# Designing a minibinder against GldB

A tyrosine in a loop of GldB, a gliding motility lipoprotein from Bacteroidota, offers a binder two kinds of chemistry: an aromatic ring to pack against and a backbone open to hydrogen bonding. Our 94-residue minibinder starts out touching both. All structures and binding outcomes here come from a prediction model, and none is measured.

Target sequence: MCKRILFIPIFILVLTSCKNNALDVDISGVDAKPLEVLRLENDLFAINAANFDEKNKALNAKYGTYYEHYISGFLNPLGGTRDSLYKSKVLDFTQDKDMKETYAYVRKLYPDAAIEEINNELTNCVKRFKYHFPKRRLPTKLITCTTGYNYAVAYMDSALILGMDMYLNDTAKFYQMLNTPKYQVRMMNENYILPNLAKGWMLIEFDNAKSINTLLYHTIFYGKIFYAINALLPNTNDSLIIGYTSKQMKYCDENEKNLWGYFAEKNRLYENNLKTVQELTTDGPFTGAISKECPPRIAMWIGWQIVRSYMKNNKEVTLEQLMNETDSQKILSKSKYRP

Starting binder: MEKEFDFEKLLKKIKKVREESRKNKITWLEAQRRMREIFREFMEEYDLTYEEFYDLLEKYFETNNLSDEDRKVIKIILNMIKALARGGVIIPPF

Backbone model:
Amino acid sequence: MCKRILFIPIFILVLTSCKNNALDVDISGVDAKPLEVLRLENDLFAINAANFDEKNKALNAKYGTYYEHYISGFLNPLGGTRDSLYKSKVLDFTQDKDMKETYAYVRKLYPDAAIEEINNELTNCVKRFKYHFPKRRLPTKLITCTTGYNYAVAYMDSALILGMDMYLNDTAKFYQMLNTPKYQVRMMNENYILPNLAKGWMLIEFDNAKSINTLLYHTIFYGKIFYAINALLPNTNDSLIIGYTSKQMKYCDENEKNLWGYFAEKNRLYENNLKTVQELTTDGPFTGAISKECPPRIAMWIGWQIVRSYMKNNKEVTLEQLMNETDSQKILSKSKYRP
Amino acid sequence: MEKEFDFEKLLKKIKKVREESRKNKITWLEAQRRMREIFREFMEEYDLTYEEFYDLLEKYFETNNLSDEDRKVIKIILNMIKALARGGVIIPPF
């Protein structure tokens, strides 16, 4: 009987022409443990009326404060686990036909082996984060759950949270039943799991919570965030990181000069105007303030190009120094950004 | 509180959907779909983004004397609106 060589299928062409990519740092000497994987959906959907008391005790021990937040933020708002309605709310959810079908779909697409593959790739992101930010705390857990189709990722208490029901592919009947917009459904697949985990992680890690309403501040803020995501995922296509289609990427490349002209006109960058910021940073099918052909969240993409130019023209600046830089005008000025 | 946003009408509509779900007349997913439709109708009526809707409803929650039931319902709406505004990549403050 012939020996078979088992290949773990990695896309053979993961080695790109980007071997000179400054973000693809050598992590071979970086030590980081894989995150502890906890699958809340498995524990939760094993609950029934007969075993509730037994299963409930195990949940608090296993998930700690995250379980309380899951219940108080989702299944039993404001009441949490200490309210008289808690048990009935959990049973209503776990016994619901639609939620049971959702769980079955998650199990089919994301068995433990599939989550382990994601966690292995996520470990490389953690190593890259540790390389760039050696003094910062690392995530220690990857918790999967079903979110009732409400959110895809979160980060709290050193745990990255992954909503598996947000990644069921565009063929899943549940998104049509919810009337989920097609521009969102397009990204509800496995290819967006790592980019979205990195985005959720970086947004929480570097959120400064300031209420600054200038377009310049938000453009540069998101530029720094997407540059950091790219540093964690140096071999991932830009289209997956920013969430644009090939047509949208082409639009950006062909119109970059005109897009920057729109941002740089008169007082737009410096005006304290939350409405302008929201129009250029909010998700949607397009950025209507510019055109129906302009991708959504265009300030995030423009900011990313500005920060790329800044780092290219200031090679002594580390990623840590970039993320600590609070002077958005300095970044813009030193970027020499002239598309 | 400004009377130009009829949050009492919004709460009444949401409570009705939640009551039907509690009585098992509709599934959880159908209840979610109906609540999302109610949000879209409210936002269209007042020309709001999800972020504007969130901010206005949060201010209403903070500045009014509300029953315990109304406070719970508003928190549910706020959590759902936040999720919808973020396009599936969410940083929830639970």

That tyrosine is the target's Y149. The binder's helix 2 lies against it and its neighbors, helix 4 meets the target around P77 and L78, and the binder's tail reaches A152, N196 and H69. Each step makes substitutions in the binder and is compared with the best design so far.

## Helix 2 and the surface around Y149

Step 1 is L29I/I76F. The binder's L29, in helix 2, lies against target D98, M99, Y149, M177 and L178, while I76, in helix 4, rests on target P77. The variant is predicted to be a stronger binder than the starting design, and both substitutions are carried forward. I29 keeps the leucine's partners and adds F174, and F76 stays on P77. A branched side chain may fit this largely hydrophobic patch better, and aromatic rings stack well on proline, but the credit cannot be divided.

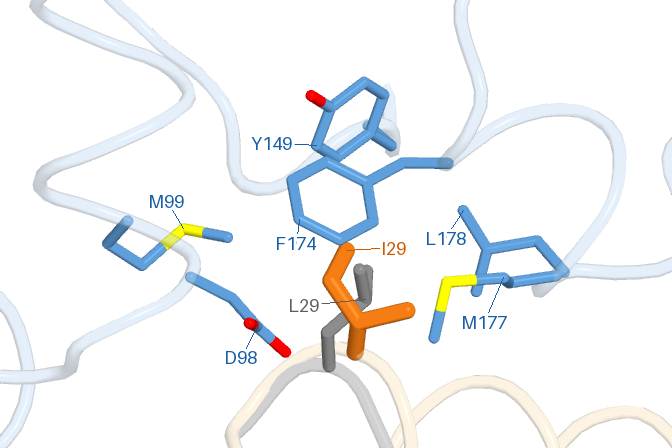
L29I among target D98, M99, Y149, F174, M177 and L178, with the old side chain in gray, the new one in orange and target residues in blue. The close-ups each come from a single predicted structure, whose polar contacts are dashed; the text goes by what most predictions agree on, which may be fewer bonds.

Step 2, E30R/F61R, replaces a helix 2 glutamate that grazes target D98 and a helix 3 phenylalanine that covers target L78. In the model, this binder underperforms the best design so far. R30 only brushes M177, R61 finds no lasting partner, and the binder's K75 loses P77 and L78. Removing a hydrophobic cover from L78 is a plausible cause, though the charge reversal at position 30 may contribute.

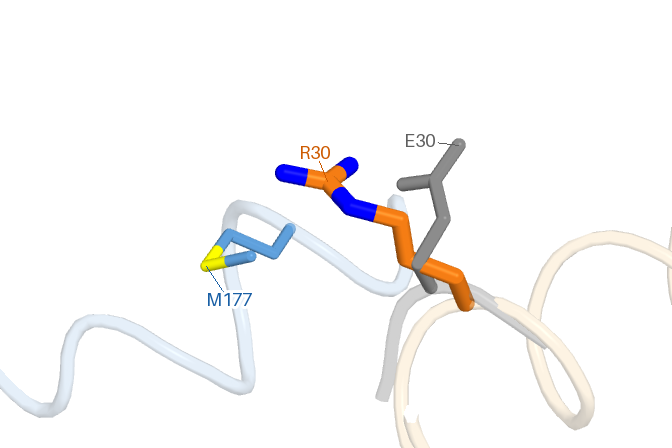
E30R beside target M177.

Step 3 is T27R/R33Y. The binder's T27, just before helix 2, hydrogen-bonds to target D98, and R33 lies along target M177 and L178. Predicted complex formation seems unaffected, and the pair is not kept. R27 makes a salt bridge with D98 but also approaches the positive K97, which may cancel the benefit. Y33 retains L178 and exchanges M177 for N179.

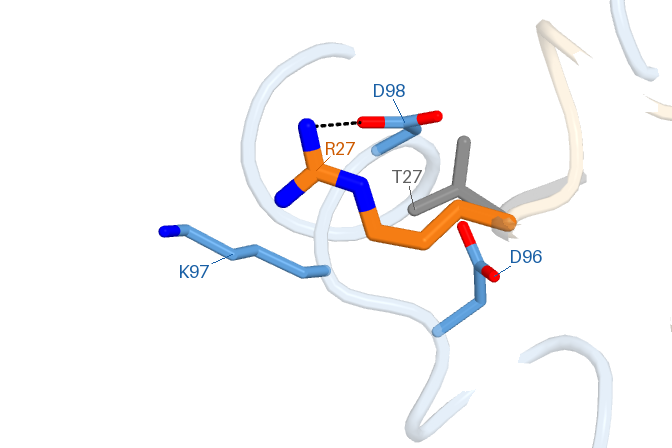
T27R near target D96, K97 and D98.

## The ends of the binder

Step 4, F94H, alters the binder's last residue, which leans on target H69. With it in place, computed binding stays level, so F94 remains. The more polar histidine makes only glancing contact with H69, suggesting that this terminal packing contributes little.

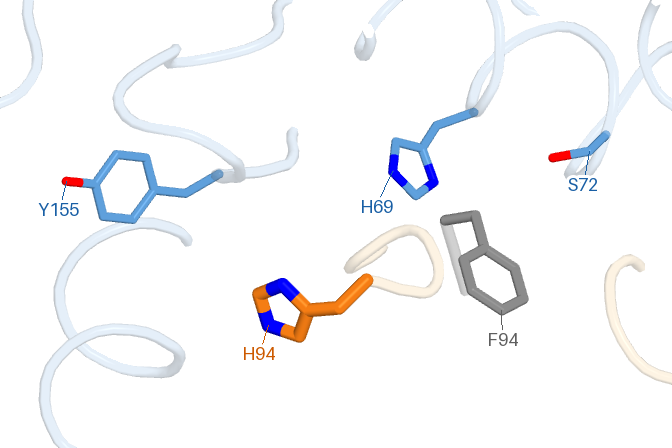
F94H with target H69, S72 and Y155.

Step 5, S21F, changes a helix 1 serine that has no persistent contact with the target. Our calculations predict stronger binding, and F21 is carried forward. The ring settles against target D92 and D96, while the binder's W28 gives up its packing on D96. Aspartates are not obvious partners for phenylalanine, but a ring can lie against their nonpolar atoms. The likely gain is added contact where serine is too short to reach.

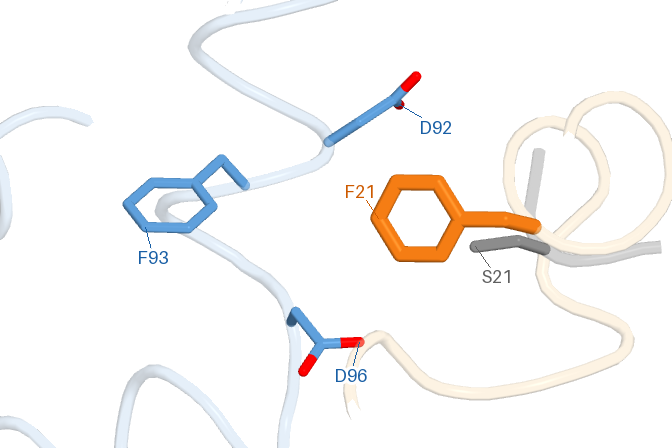
S21F beside target D92, F93 and D96.

## The central helices

Step 6 is I29V/D70N. The binder's I29 occupies the patch around target Y149, and D70, in helix 4, makes no regular contact. Set against the best design so far, the variant is a stronger predicted binder, and both substitutions stay. V29 loses M99 but keeps the other partners, and N70 remains out of contact. Elsewhere, the binder's R22 now packs against target D92, and W28 regains D96 while losing F74. A smaller side chain might let the helices settle differently, or removing a negative charge might help. The contacts do not decide the matter.

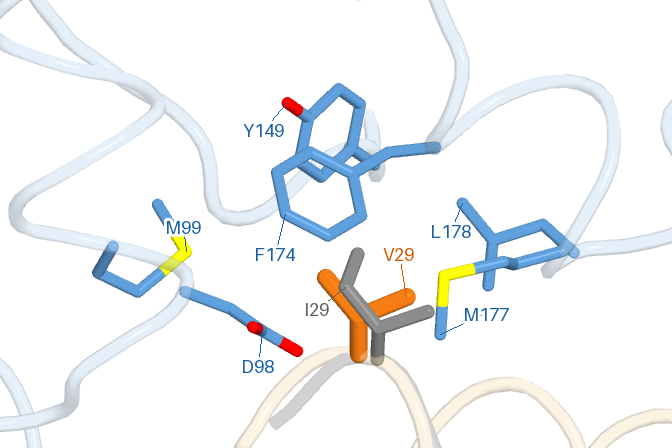
I29V among target D98, M99, Y149, F174, M177 and L178.

Step 7, A83I/V89I, enlarges a helix 4 alanine that skims target F74 and N150 and a tail valine that rests on target N196. The modelled binder falls short of the best design so far. I83 presses on N150 and I89 keeps N196, but the binder's F76 and N79 lose F74, and F61 loses L78. Extra bulk at position 83 may push helix 4 out of place.

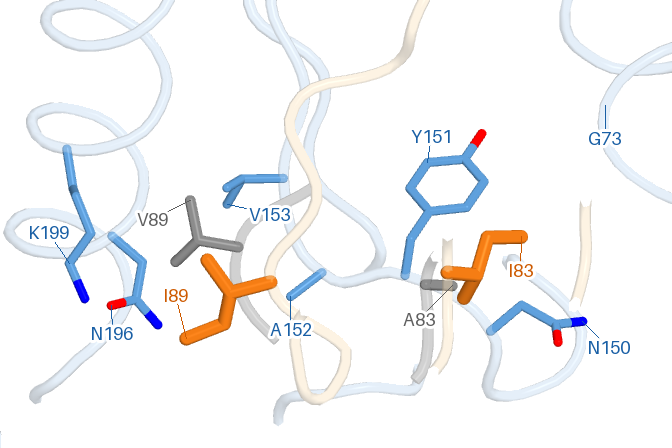
A83I/V89I with target G73, N150, Y151, A152, V153, N196 and K199.

## Helix 1 and the tail

Step 8 is R22F/L84F. The binder's R22, in helix 1, hydrogen-bonds to target S88, forms a salt bridge with D92 and lies along K89 despite their like charges. L84, in helix 4, has no sustained target contact. The pair seems to disfavor complex formation severely in the prediction. The model cannot place the binder reliably, so no new contacts can be read. Lost polar bonds or a disturbed binder fold could each be responsible.

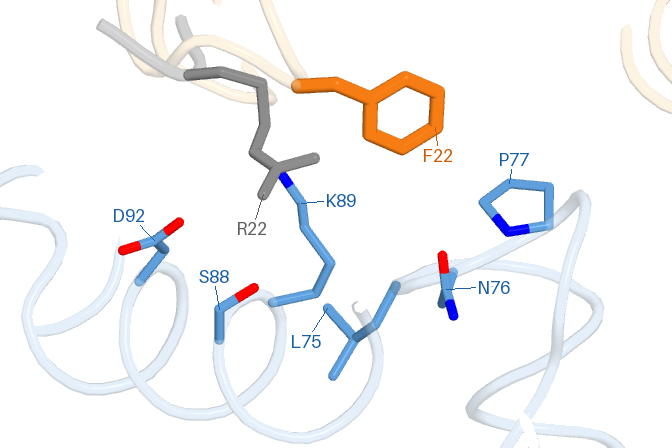
R22F with target L75, N76, P77, S88, K89 and D92.

Step 9, I90L/P92R, changes the tail, where I90 lightly touches target V153 and P92 has no fixed partner. Expected binding holds level, and neither substitution is kept. L90 packs against Y151 and makes a backbone hydrogen bond with V153, while R92 lies on I204 and forms a salt bridge with D207. However, the binder's V89 loses N196. Replacing proline also makes a chain more flexible, which may offset the new contacts.

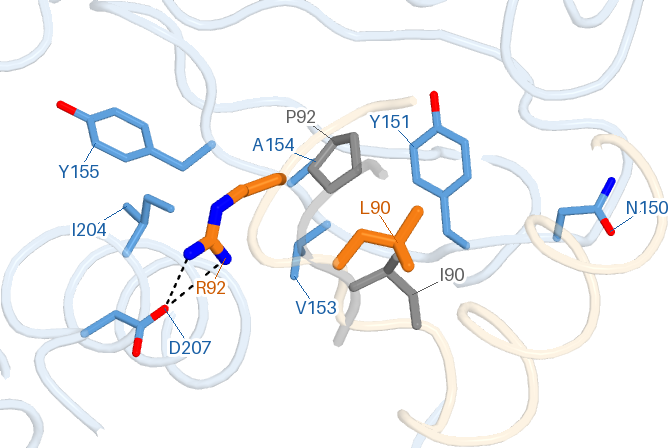
I90L/P92R with target N150, Y151, V153, A154, Y155, I204 and D207.

Step 10 is R22Q/R71N. The binder's R22 bonds to target S88 and D92, whereas R71, in helix 4, just reaches target L78. In the computational screen, the pair is predicted to weaken binding. Q22 only grazes K89 and D92, N71 stays marginal, and the binder's F61 comes off L78. The loss probably lies at position 22, since glutamine is shorter than arginine and cannot form a salt bridge.

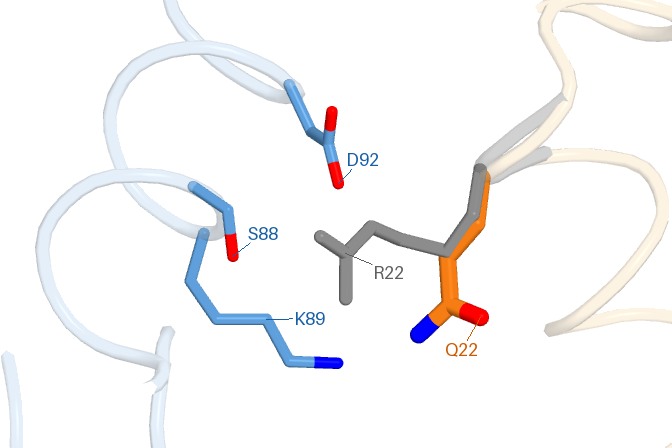
R22Q near target S88, K89 and D92.

Step 11, N65K/A85N, changes a loop residue and a helix 4 residue, neither of which holds a contact with the target. The variant is predicted to bind about as well as the best design so far and is set aside. K65 finds no partner and N85 merely brushes target T282, so these positions appear peripheral.

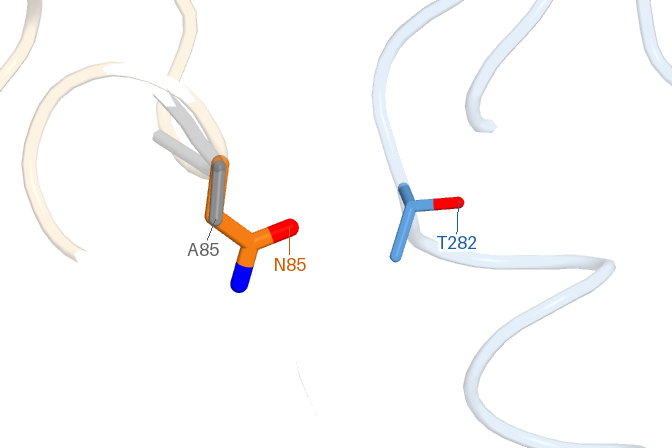
A85N near target T282.

Step 12 makes R22F alone, removing the arginine that bonds to target S88 and D92. Assessed by the model, the binder underperforms the best design so far. F22 packs against L78, K89 and D92 but cannot replace the polar bonds, and the binder's F61 and K72 both lose L78. Together with step 10, this suggests that the position needs arginine's reach and charge. The drop is smaller than in step 8, so L84F probably adds to the damage there.

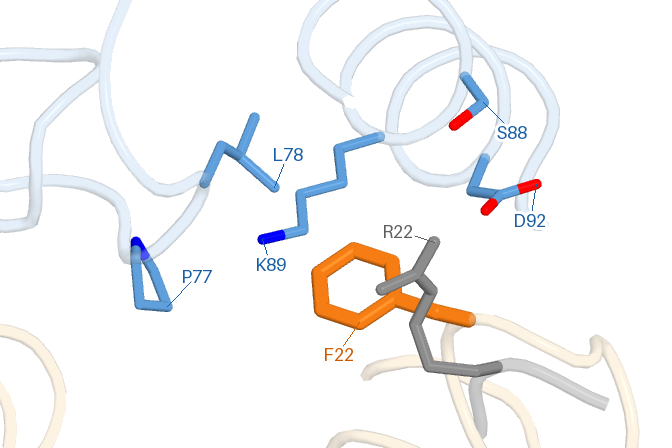
R22F with target P77, L78, S88, K89 and D92.

Step 13 is V89I/P92R, at the tail valine that touches target N196 and the proline with no regular partner. Relative to the best design so far, predicted complex formation seems unchanged, and the pair is not kept. I89 adds V153, and R92 again reaches I204 and D207 without a net benefit. Because V89I is tolerated here, A83I becomes the likelier cause of the loss in step 7, unless P92R is masking a cost.

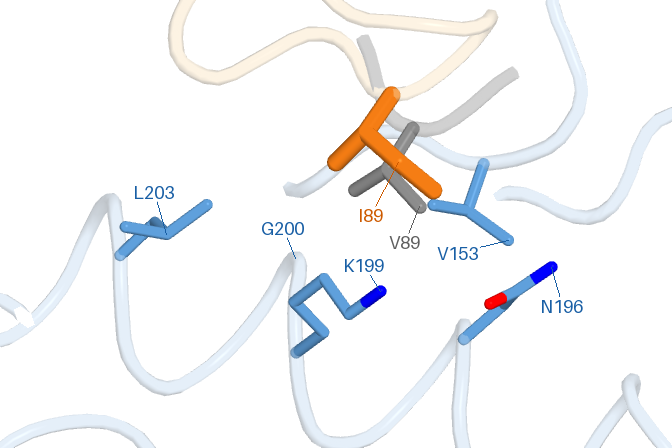
V89I with target V153, N196, K199, G200 and L203.

## The bonds and contacts along the target's loops

Step 14, R22F/A83I, replaces the arginine on target S88 and D92 and the alanine beside target F74 and N150. With both in place, computed binding falls. F22 lies against L75, K89 and D92, I83 meets N150 and Y151, and the binder's F61 again leaves L78. R22F is unfavorable by itself, so this step says little about A83I beyond its failure to compensate.

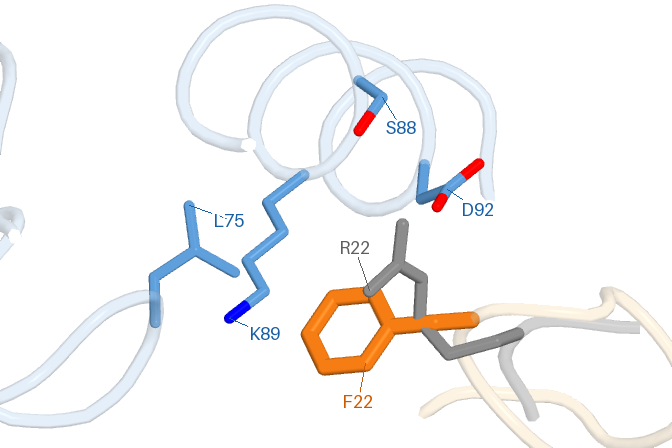
R22F with target L75, S88, K89 and D92.

Step 15 is R36N/R86Q. The binder's R36, in helix 2, hydrogen-bonds to the backbone of target Y149 and lies against L178, while R86, in helix 4, has no stable contact. The pair is predicted to weaken binding sharply. N36 loses the hydrogen bond and hardly reaches L178, Q86 remains unengaged, and the binder's N79 and M80 lose their packing on F74. Asparagine is probably too short to stand in for R36, although a role for R86Q cannot be excluded.

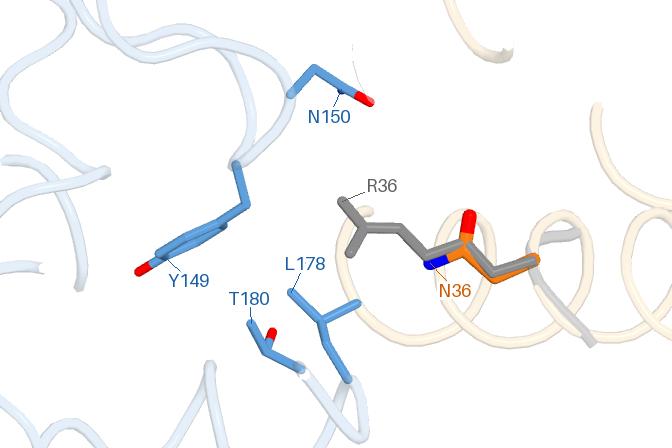
R36N with target Y149, N150, L178 and T180.

## What GldB wants from a binder

The best design overall comes from step 6. It differs from the start by S21F/L29V/D70N/I76F and is predicted to bind far better, with a confidently modelled interface.

Final binder: MEKEFDFEKLLKKIKKVREEFRKNKITWVEAQRRMREIFREFMEEYDLTYEEFYDLLEKYFETNNLSDENRKVIKFILNMIKALARGGVIIPPF

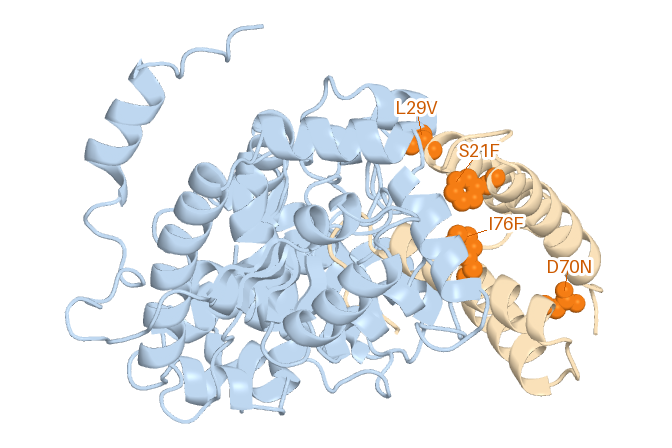
The final complex, with the target in pale blue, the binder in pale orange and the side chains that differ from the start as orange spheres.

The predictions favor a compact, branched hydrophobic residue at binder position 29, facing target Y149, F174, M177 and L178. Beside it, W28, which is never varied, packs against F93, D96, M99 and G148. Aromatic residues suit position 21, against target D92, and appear to suit positions 61 and 76, against L78 and the F74/P77 surface. Only the benefit at position 21 is shown in isolation.

The predictions also favor arginine at position 22, bonding to target S88 and D92, and at position 36, reaching the backbone of Y149. The evidence is firmer for R22 because one step changes it alone.

Avoid shortening or neutralizing those arginines, and avoid uncovering target L78, since several weaker predicted binders lose the F61 contact there. Treat added bulk at positions 83 and 84 with caution. The tail accepts several substitutions, but the extra contacts they make bring no predicted gain.